Side-chain swaps in a minibinder against cypemycin cysteine dehydrogenase

Our target was cypemycin cysteine dehydrogenase (decarboxylating), from Streptomyces sp.

Target sequence: MNVEKFEGAELHVHVTGSISAALVPWWIHWLREFQPELVVNVSVTPAASRFLAVRALRHLANGKVWVDSWDDPDVPPEVNSGKSGASECFLVFPATLDTVMRLAQGRADSPALMMLQLTDAPLVIADTFPGSNEIVENNVQTLKLRPNVEFAPRVNGVRASNRQTAEVGFNLPGALAAANRMRKEGRSGE

Starting binder sequence: SKVEILDVMGEAIQDMQKFVEKGQKKGYNGELESIKKQVKDAQEYVKERFEEYFKEMDEMGLGDDPDLKKRKKNIKEKLKMREDLFDDKDLNN

A model of the two together, with the target as the first chain:
């Protein structure tokens, strides 16, 4: 399967605390090998740091790597302007239910949330929650009212315990393809 | 360098396997199958790069360097899949 390259020069990956976060070092490694010139910035929530070693990301990423806490000295001050270096898109990969609900409600109580609320660049959300209720869905629809926000295309998986097919958004190639489309549409609609 | 990246990825694969173990003990059945598949895919990818790198070093006459020999042994150990966490079918390929 041919995977579409990201067409920008720099991006930011925000990693939140689901068990899928354990796979993020692999996906960053894969991305860096696929596109060696692409600058990849990474932020990691404290919850996500329980699923991966942040120091591994510092070796694998070629951009800034920081923990999503106002106490982390590596947090760049530009988050207060919705920026991460020259990033041309932002991925939440994986995105937890908590993170999506916080974004939908306009929260900015962590450096990454501040950055993600303020950015006008494409913001692609790779959600990992397969279930929903009416409250969750209403918040997802509210978040989708932001013109720069999309959810990554879902991929099929199988739950071993009940053998039901489940669609999940943890899909880096699909998120990059979505970001490319959003960048093209954004330039046309300026 | 390439050898440092292989070492870091070896550690990451060990960490991923530890999370597979924790997930099995906690009964996370559905999401765990997708994670186990991705761990296998990652290990196979890194193993290919490991073999390519050290073949290249041998061809360049660097295969006898003591530091590279030590790094090769360490990375190879990190890349081992735990048989108690993966079915034989998962490890065949």
């Amino acid at each position: 399967m041919n995977v579409e390259k990201f067409e920008g020069a720099e991006l930011h990956v925000h990693v939140t605390g689901s068990i899928s976060a354990a796979l993020v070092p692999w996906w960053i490694h894969w991305l860096r090998e696929f596109q060696p010139e692409l600058v990849v910035n990474v932020s990691v929530t404290p919850a996500a740091s329980r699923f991966l070693a942040v120091r591994a990301l510092r070796h694998l990423a070629n951009g800034k790597v920081w923990v999503d806490s106002w106490d982390d000295p590596d947090v760049p001050p530009e988050v207060n302007s919705g920026k991460s270096g020259a990033s041309e898109c932002f991925l939440v990969f994986p995105a937890t239910l908590d993170t999506v609900m916080r974004l939908a409600q306009g929260r900015a109580d962590s450096p990454a949330l501040m950055m993600l609320q303020l950015t006008d660049a494409p913001l692609v959300i790779a959600d990992t929650f397969p279930g929903s209720n009416e409250i969750v869905e209403n918040n997802v629809q509210t978040l989708k009212l932001r013109p720069n926000v999309e959810f990554a295309p879902r991929v099929n998986g199988v739950r071993a315990s009940n053998r039901q097919t489940a669609e999940v958004g943890f899909n880096l190639p699909g998120a990059l393809a979505a970001a490319n489309r959003m960048r093209k549409e954004g330039r046309s609609g300026e | 360098s390439k050898v440092e990246i292989l070492d870091v990825m070896g550690e990451a694969i060990q960490d991923m396997q530890k999370f597979v173990e924790k997930g099995q003990k906690k009964g996370y059945n559905g999401e765990l199958e997708s994670i186990k598949k991705q761990v296998k895919d990652a290990q196979e990818y890194v193993k290919e790069r490991f073999e390519e790198y050290f073949k290249e070093m041998d061809e360049m006459g660097l295969g006898d360097d003591p530091d590279l020999k030590k790094r090769k042994k360490n990375i190879k150990e990190k890349l081992k899949m735990r048989e108690d966490l993966f079915d034989d079918k998962d490890l065949n390929n």

Nobody measured binding here; every structure and outcome was computed.

The first mutant carried I5T, in the binder's first helix, where Ile5 rested against the target's Leu60. If this swap were made, the prediction said, binding would probably improve. Thr5 hydrogen-bonded to the target's His59 through both side chain and backbone, which likely outweighed a bond lost between binder Tyr45 and target Glu33. This mutant became the incumbent, the design to build on and compare against.

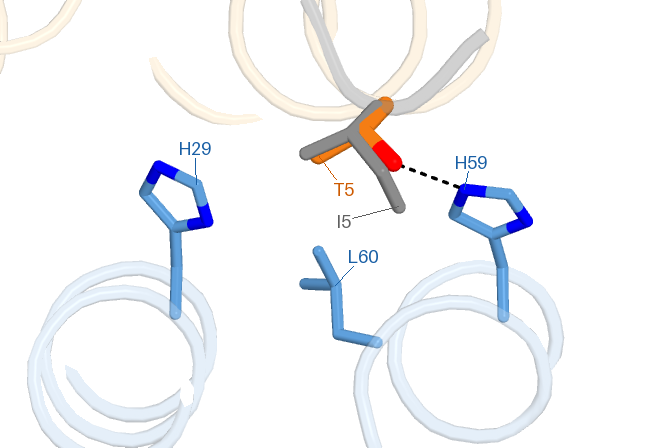
I5T, with the old side chain in gray, the new one in orange, and target His29, His59 and Leu60 in blue. Only one of the repeated predictions is pictured each time, with dashes for its possible hydrogen bonds; some don't hold up in repeat predictions, and the text doesn't count them.

Next came Y45F in the second helix, where Tyr45 lay against the target's Trp26, His29 and Glu33. Introducing it kept predicted affinity about the same, so the incumbent stayed. Phe45 traded Trp26 for target Trp30, while the salt bridge from binder Glu11 to target Arg55 disappeared. Gains and losses may have cancelled.

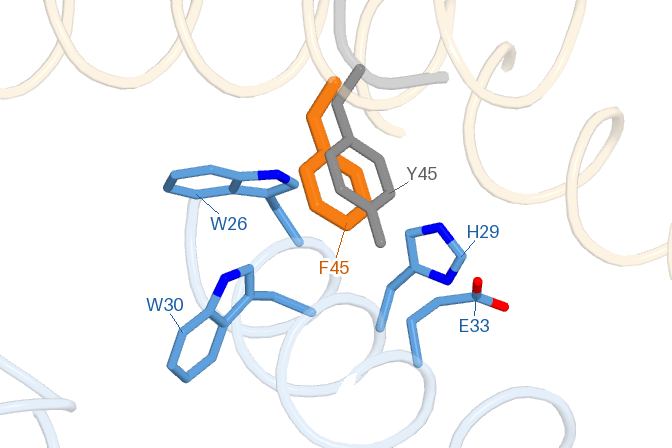
Y45F beside target Trp26, His29, Trp30 and Glu33.

V8I+Y45F paired that swap with one at Val8, which touched the target's Ala56, His59 and Leu60 from the first helix. Our model suggested that recognition was essentially unaffected, and the pair was set aside. Phe45 now reached both target Trp26 and Trp30, but Ile8 lost Leu60, so the larger side chain apparently bought no better fit.

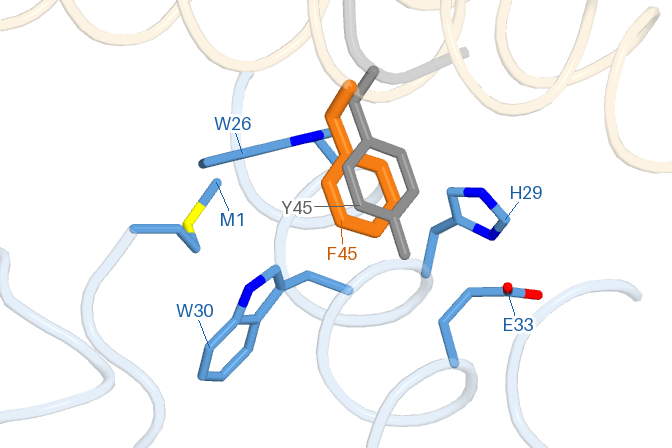
Y45F with target Trp26, His29, Trp30 and Glu33 around it.

T5V+A42L changed the threonine bonded to target His59 and a second-helix alanine that sat against target Trp26. With these swaps, binding would probably be severely compromised. The model could not place the binder reliably, leaving no contacts to interpret. Valine lacks threonine's hydroxyl and leucine might crowd Trp26, but we could not separate those effects.

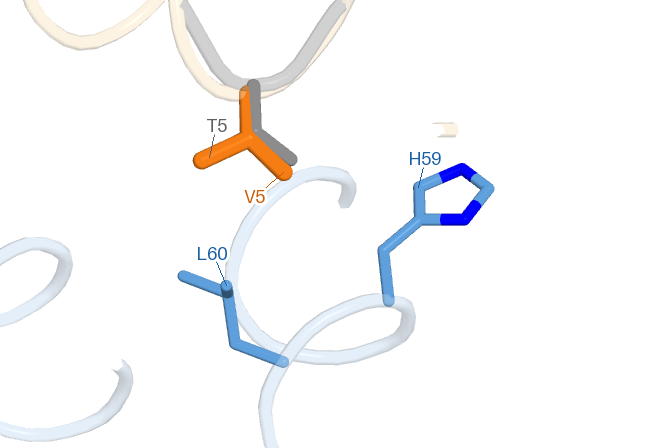
T5V near target His59 and Leu60, with the old binder laid onto the new pose.

In F19Q+E33K, the binder's Phe19 had leaned on target Phe51 from the first helix, while the binder's own Glu33, in the second, had no steady partner. Introducing the pair raised predicted affinity, and both swaps were carried forward. Gln19 touched target Ala22 and Phe51 and hydrogen-bonded to the backbone of target Arg50. Since Lys33 found no lasting contact either, the glutamine's amide seemed the likelier cause, though neither swap was tried alone.

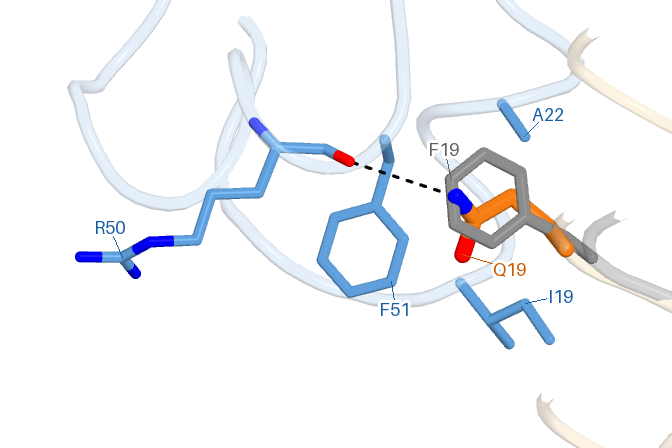
F19Q among target Ile19, Ala22, Arg50 and Phe51.

T5Y returned to the binder's Thr5 and its hydrogen bonds with target His59. Our model suggested that this swap greatly hindered recognition. Tyr5 touched the target's His29, His59 and Leu60 and bonded to His29, but only its backbone still bonded to His59. Perhaps a short hydroxyl side chain suited this spot better than a bulky ring, whatever contacts the ring added.

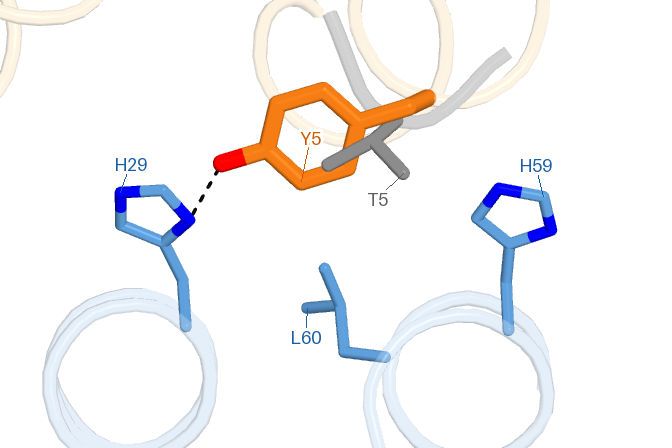
T5Y beside target His29, His59 and Leu60.

One residue along, E4T replaced a glutamate that only grazed target His59. Were it made, binding would probably be untouched, and the incumbent stood. Thr4 settled more closely against His59, while binder Tyr45 lost target His29. Position 4 seemed to be peripheral.

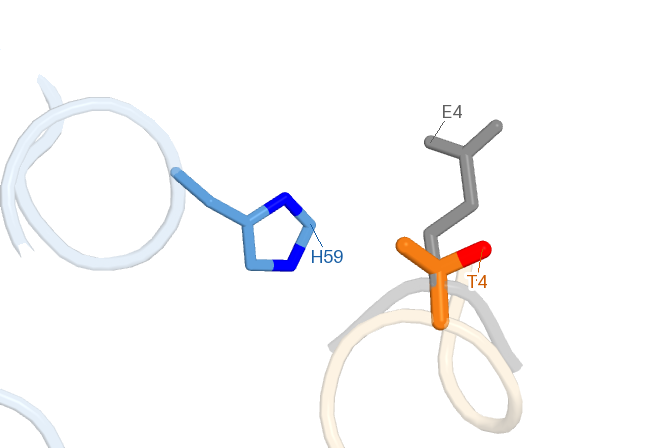
E4T next to target His59.

E4N+Q38I changed the same glutamate along with Gln38, a second-helix residue that touched target Leu23 and hydrogen-bonded to target Trp27. Introducing them lowered predicted affinity. Asn4 still only brushed His59, and Ile38 kept Leu23 but had no polar group to offer Trp27. That missing bond was a plausible cause, although the salt bridge from binder Glu11 to target Arg55 also went.

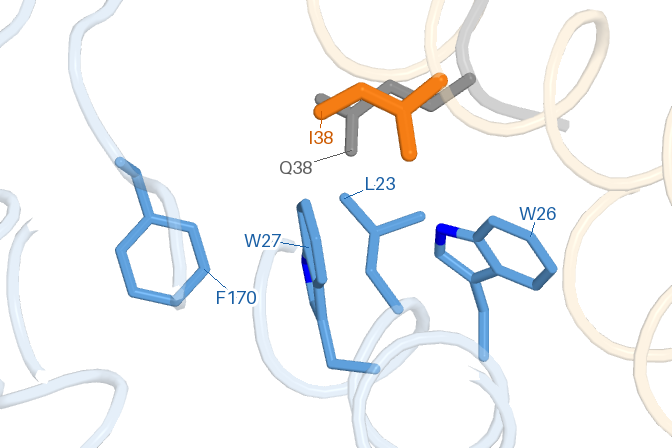
Q38I among target Leu23, Trp26, Trp27 and Phe170.

M16V+Q38M replaced Gln38 again, together with first-helix Met16, which spanned the target's Leu23 and Trp26. The model suggested that recognition suffered badly. Val16 met target Ala22 and Leu23, while Met38 met Leu23 and target Phe170 without bonding to Trp27. Both mutants lacking the glutamine had therefore fallen behind, pointing to its amide, though a short, branched valine in a helix may have added to the cost.

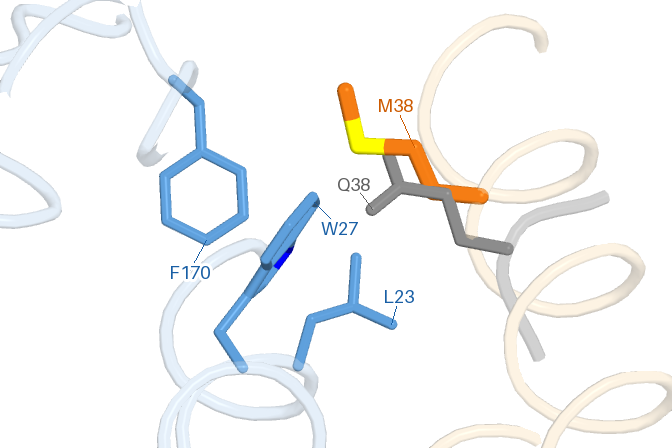
Q38M with target Leu23, Trp27 and Phe170.

M16Y+Y45L altered two binder residues that shared target Trp26, with Met16 also touching target Leu23 and Tyr45 target His29. If both swaps were made, binding would probably be greatly weakened. No dependable arrangement of the complex emerged. A ring at position 16 may have been too bulky, or the ring at position 45 may have been missed.

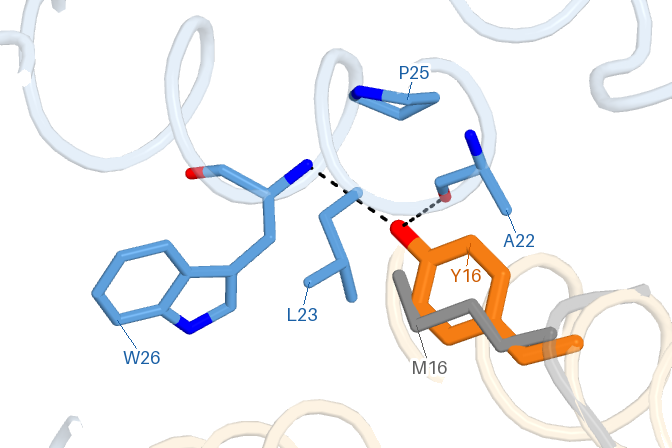
M16Y near target Ala22, Leu23, Pro25 and Trp26.

A42Y+Y45K in effect moved a tyrosine one turn along the second helix, where Ala42 touched target Trp26 and Tyr45 touched both Trp26 and His29. Introducing the pair sharply lowered predicted affinity. Tyr42 lay against Trp26 and bonded to its backbone, Lys45 kept only Trp26, and the binder's Met9 and Met16 both lost that tryptophan. The relocated ring may have displaced its neighbours without replacing what Tyr45 had supplied.

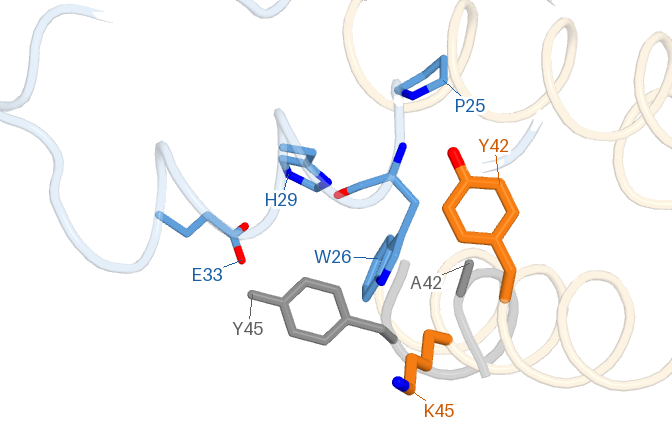
A42Y+Y45K beside target Pro25, Trp26, His29 and Glu33.

I35V+Y45F trimmed two second-helix residues, Ile35 against the target's Ile19 and Leu23, and Tyr45 against its Trp26 and His29. Our model suggested slightly enhanced recognition, and this became the incumbent. Val35 kept the same partners, while Phe45 added target Trp30, Glu33 and Phe34. Without its hydroxyl, the ring perhaps nestled better among these aromatics. Remember, though, that Y45F alone had made little difference earlier, so the gain could not be assigned to it.

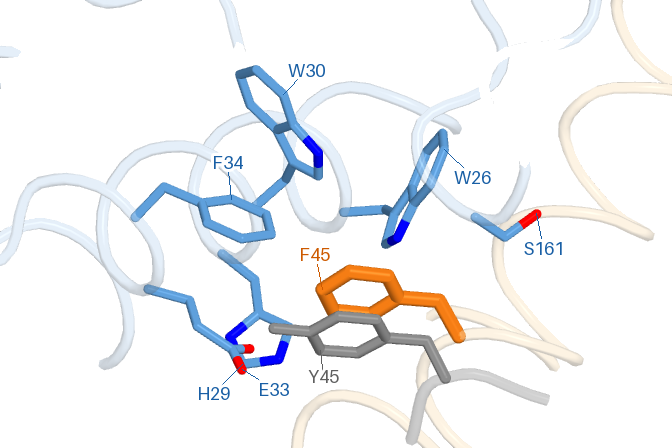
Y45F among target Trp26, His29, Trp30, Glu33 and Phe34.

Back in the first helix, D15N replaced an aspartate that scarcely reached target Ala53. With this swap, binding would probably be improved, and it was carried forward. Asn15 hydrogen-bonded to the backbone of target Phe51, although binder Gln19 gave up its bond to target Arg50. Asparagine can donate a hydrogen bond to a backbone carbonyl, as a charged aspartate cannot, which likely explained the gain.

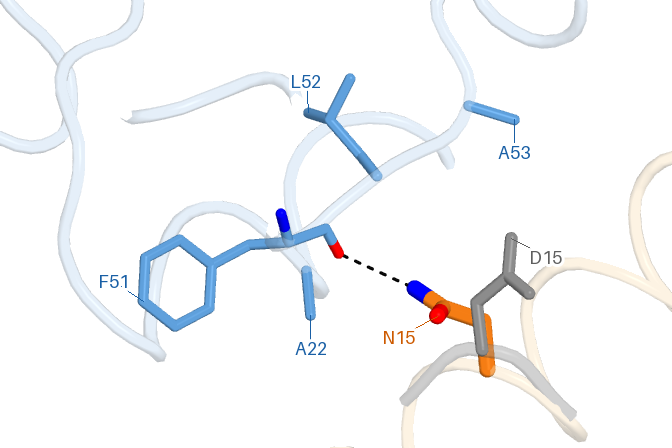
D15N with target Ala22, Phe51, Leu52 and Ala53.

A42L+F45I enlarged the alanine facing target Trp26 and removed the ring that touched target Trp26, His29, Trp30, Glu33 and Phe34. Introducing these swaps cut predicted affinity steeply. The binder shifted on the target, and each new side chain touched only Trp26. Every mutant that enlarged Ala42 or removed the ring at position 45 had fared very poorly, suggesting that both features mattered, though neither change was made alone.

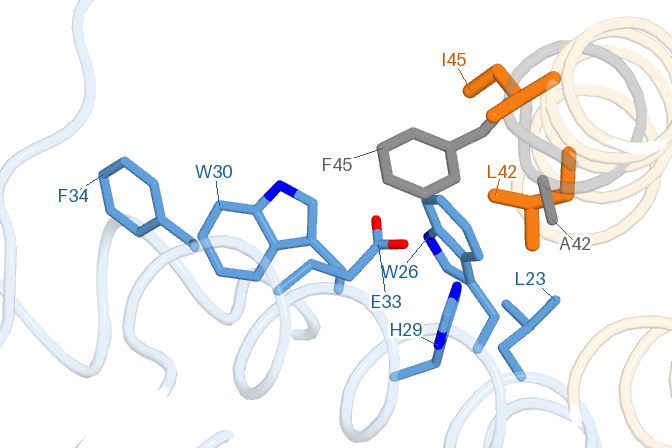
A42L+F45I near target Leu23, Trp26, His29, Trp30, Glu33 and Phe34.

E31K+L91A reversed the charge of second-helix Glu31, which hydrogen-bonded to the target's Ser18 and Ser20 and touched its Ile19 and Thr128, and shortened fourth-helix Leu91, which had no regular partner. Our model suggested no real effect on recognition, so neither was kept. Lys31 merely skimmed target Glu167 and Val168, while the backbone of Ala91 bonded to target Ser161 and Asn162. Either those bonds compensated, or Glu31 contributed less than its contacts implied.

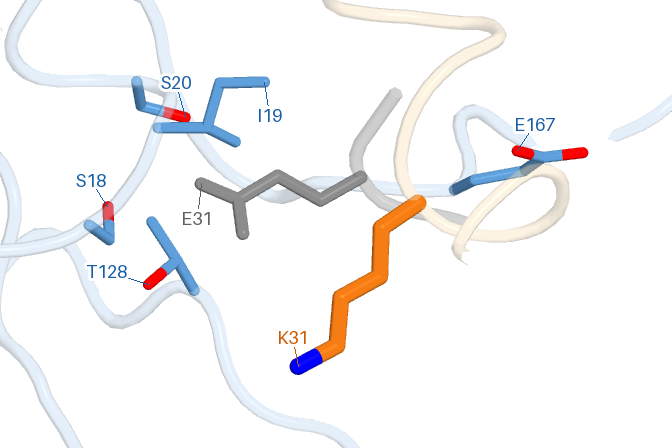
E31K with target Ser18, Ile19, Ser20, Thr128 and Glu167.

N93R changed the binder's terminal loop residue, which made only glancing contact with target Arg159. If it were made, binding would probably be much the same, and the incumbent remained. Arg93 held no consistent contact, as one might expect of a loose chain end.

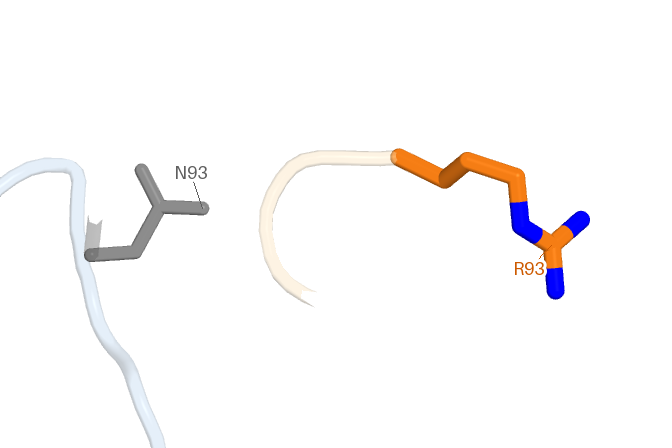
N93R, with the old binder laid onto the new pose and no target residue close enough to draw.

D41E lengthened a second-helix aspartate at the fringe of target Trp26. Introducing it left predicted affinity about level, so it was not retained. Glu41 reached Trp26 more fully, but a charged side chain presumably gained little from lying against that ring.

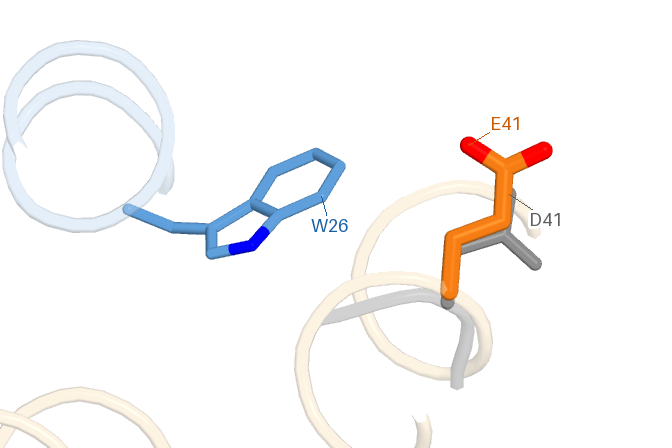
D41E next to target Trp26.

M16I+V35I changed Met16, then touching target Ala22 and Leu23, and Val35, touching target Ile19, Ser20 and Leu23. Our model suggested that the pair hindered recognition. Ile16 kept the same partners, Ile35 lost Ile19, and binder Gln19 lost Ala22. The contacts did not settle the cause, but flexible methionine may have fitted position 16 better than valine, tyrosine or isoleucine, each of which appeared only in a losing pair.

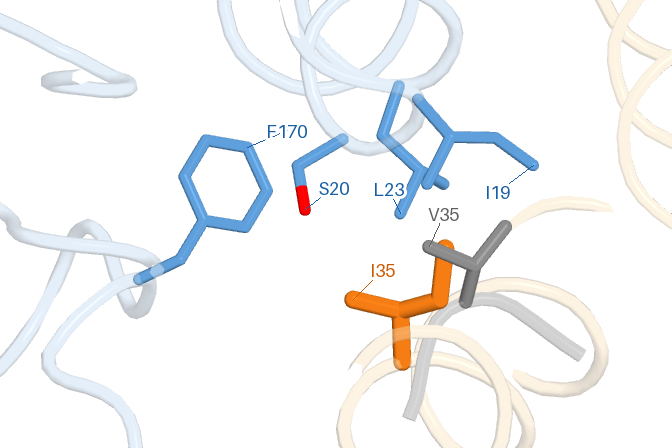
V35I among target Ile19, Ser20, Leu23 and Phe170.

The best design overall was thus the incumbent carrying I5T+D15N+F19Q+E33K+I35V+Y45F. It ranked far above the start in the predictions, and its interface was modelled with confidence.

Final binder sequence: SKVETLDVMGEAIQNMQKQVEKGQKKGYNGELKSVKKQVKDAQEFVKERFEEYFKEMDEMGLGDDPDLKKRKKNIKEKLKMREDLFDDKDLNN

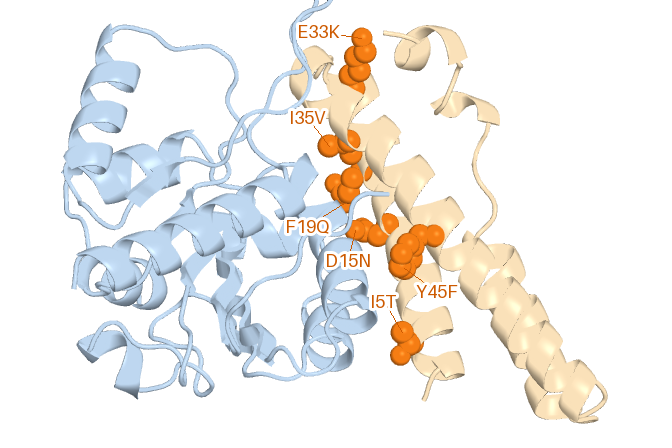
The whole final complex, with the target in pale blue, the binder in pale orange and side chains that differ from the start as orange spheres.

So what did this target want? The predictions favored two helices combining hydrophobic contact with well-placed neutral polar groups. On the binder's first helix, that meant threonine at 5 for target His59, asparagine at 15 for the backbone of target Phe51, and probably glutamine at 19. Binder Val8, Met9 and Met16 supplied nonpolar cover for the target's Leu60, Trp26 and Leu23.

On the second helix, the predictions favored a compact hydrophobic residue at 35 for target Ile19 and Leu23, glutamine at 38 for target Trp27, alanine at 42 against target Trp26, and an aromatic ring at 45, with binder Arg49 forming a salt bridge to target Glu33. They argued against tyrosine at 5 and, on the evidence of paired swaps, against replacing the binder's Met16, removing the amide at 38, adding bulk at 42 or giving up the ring at 45.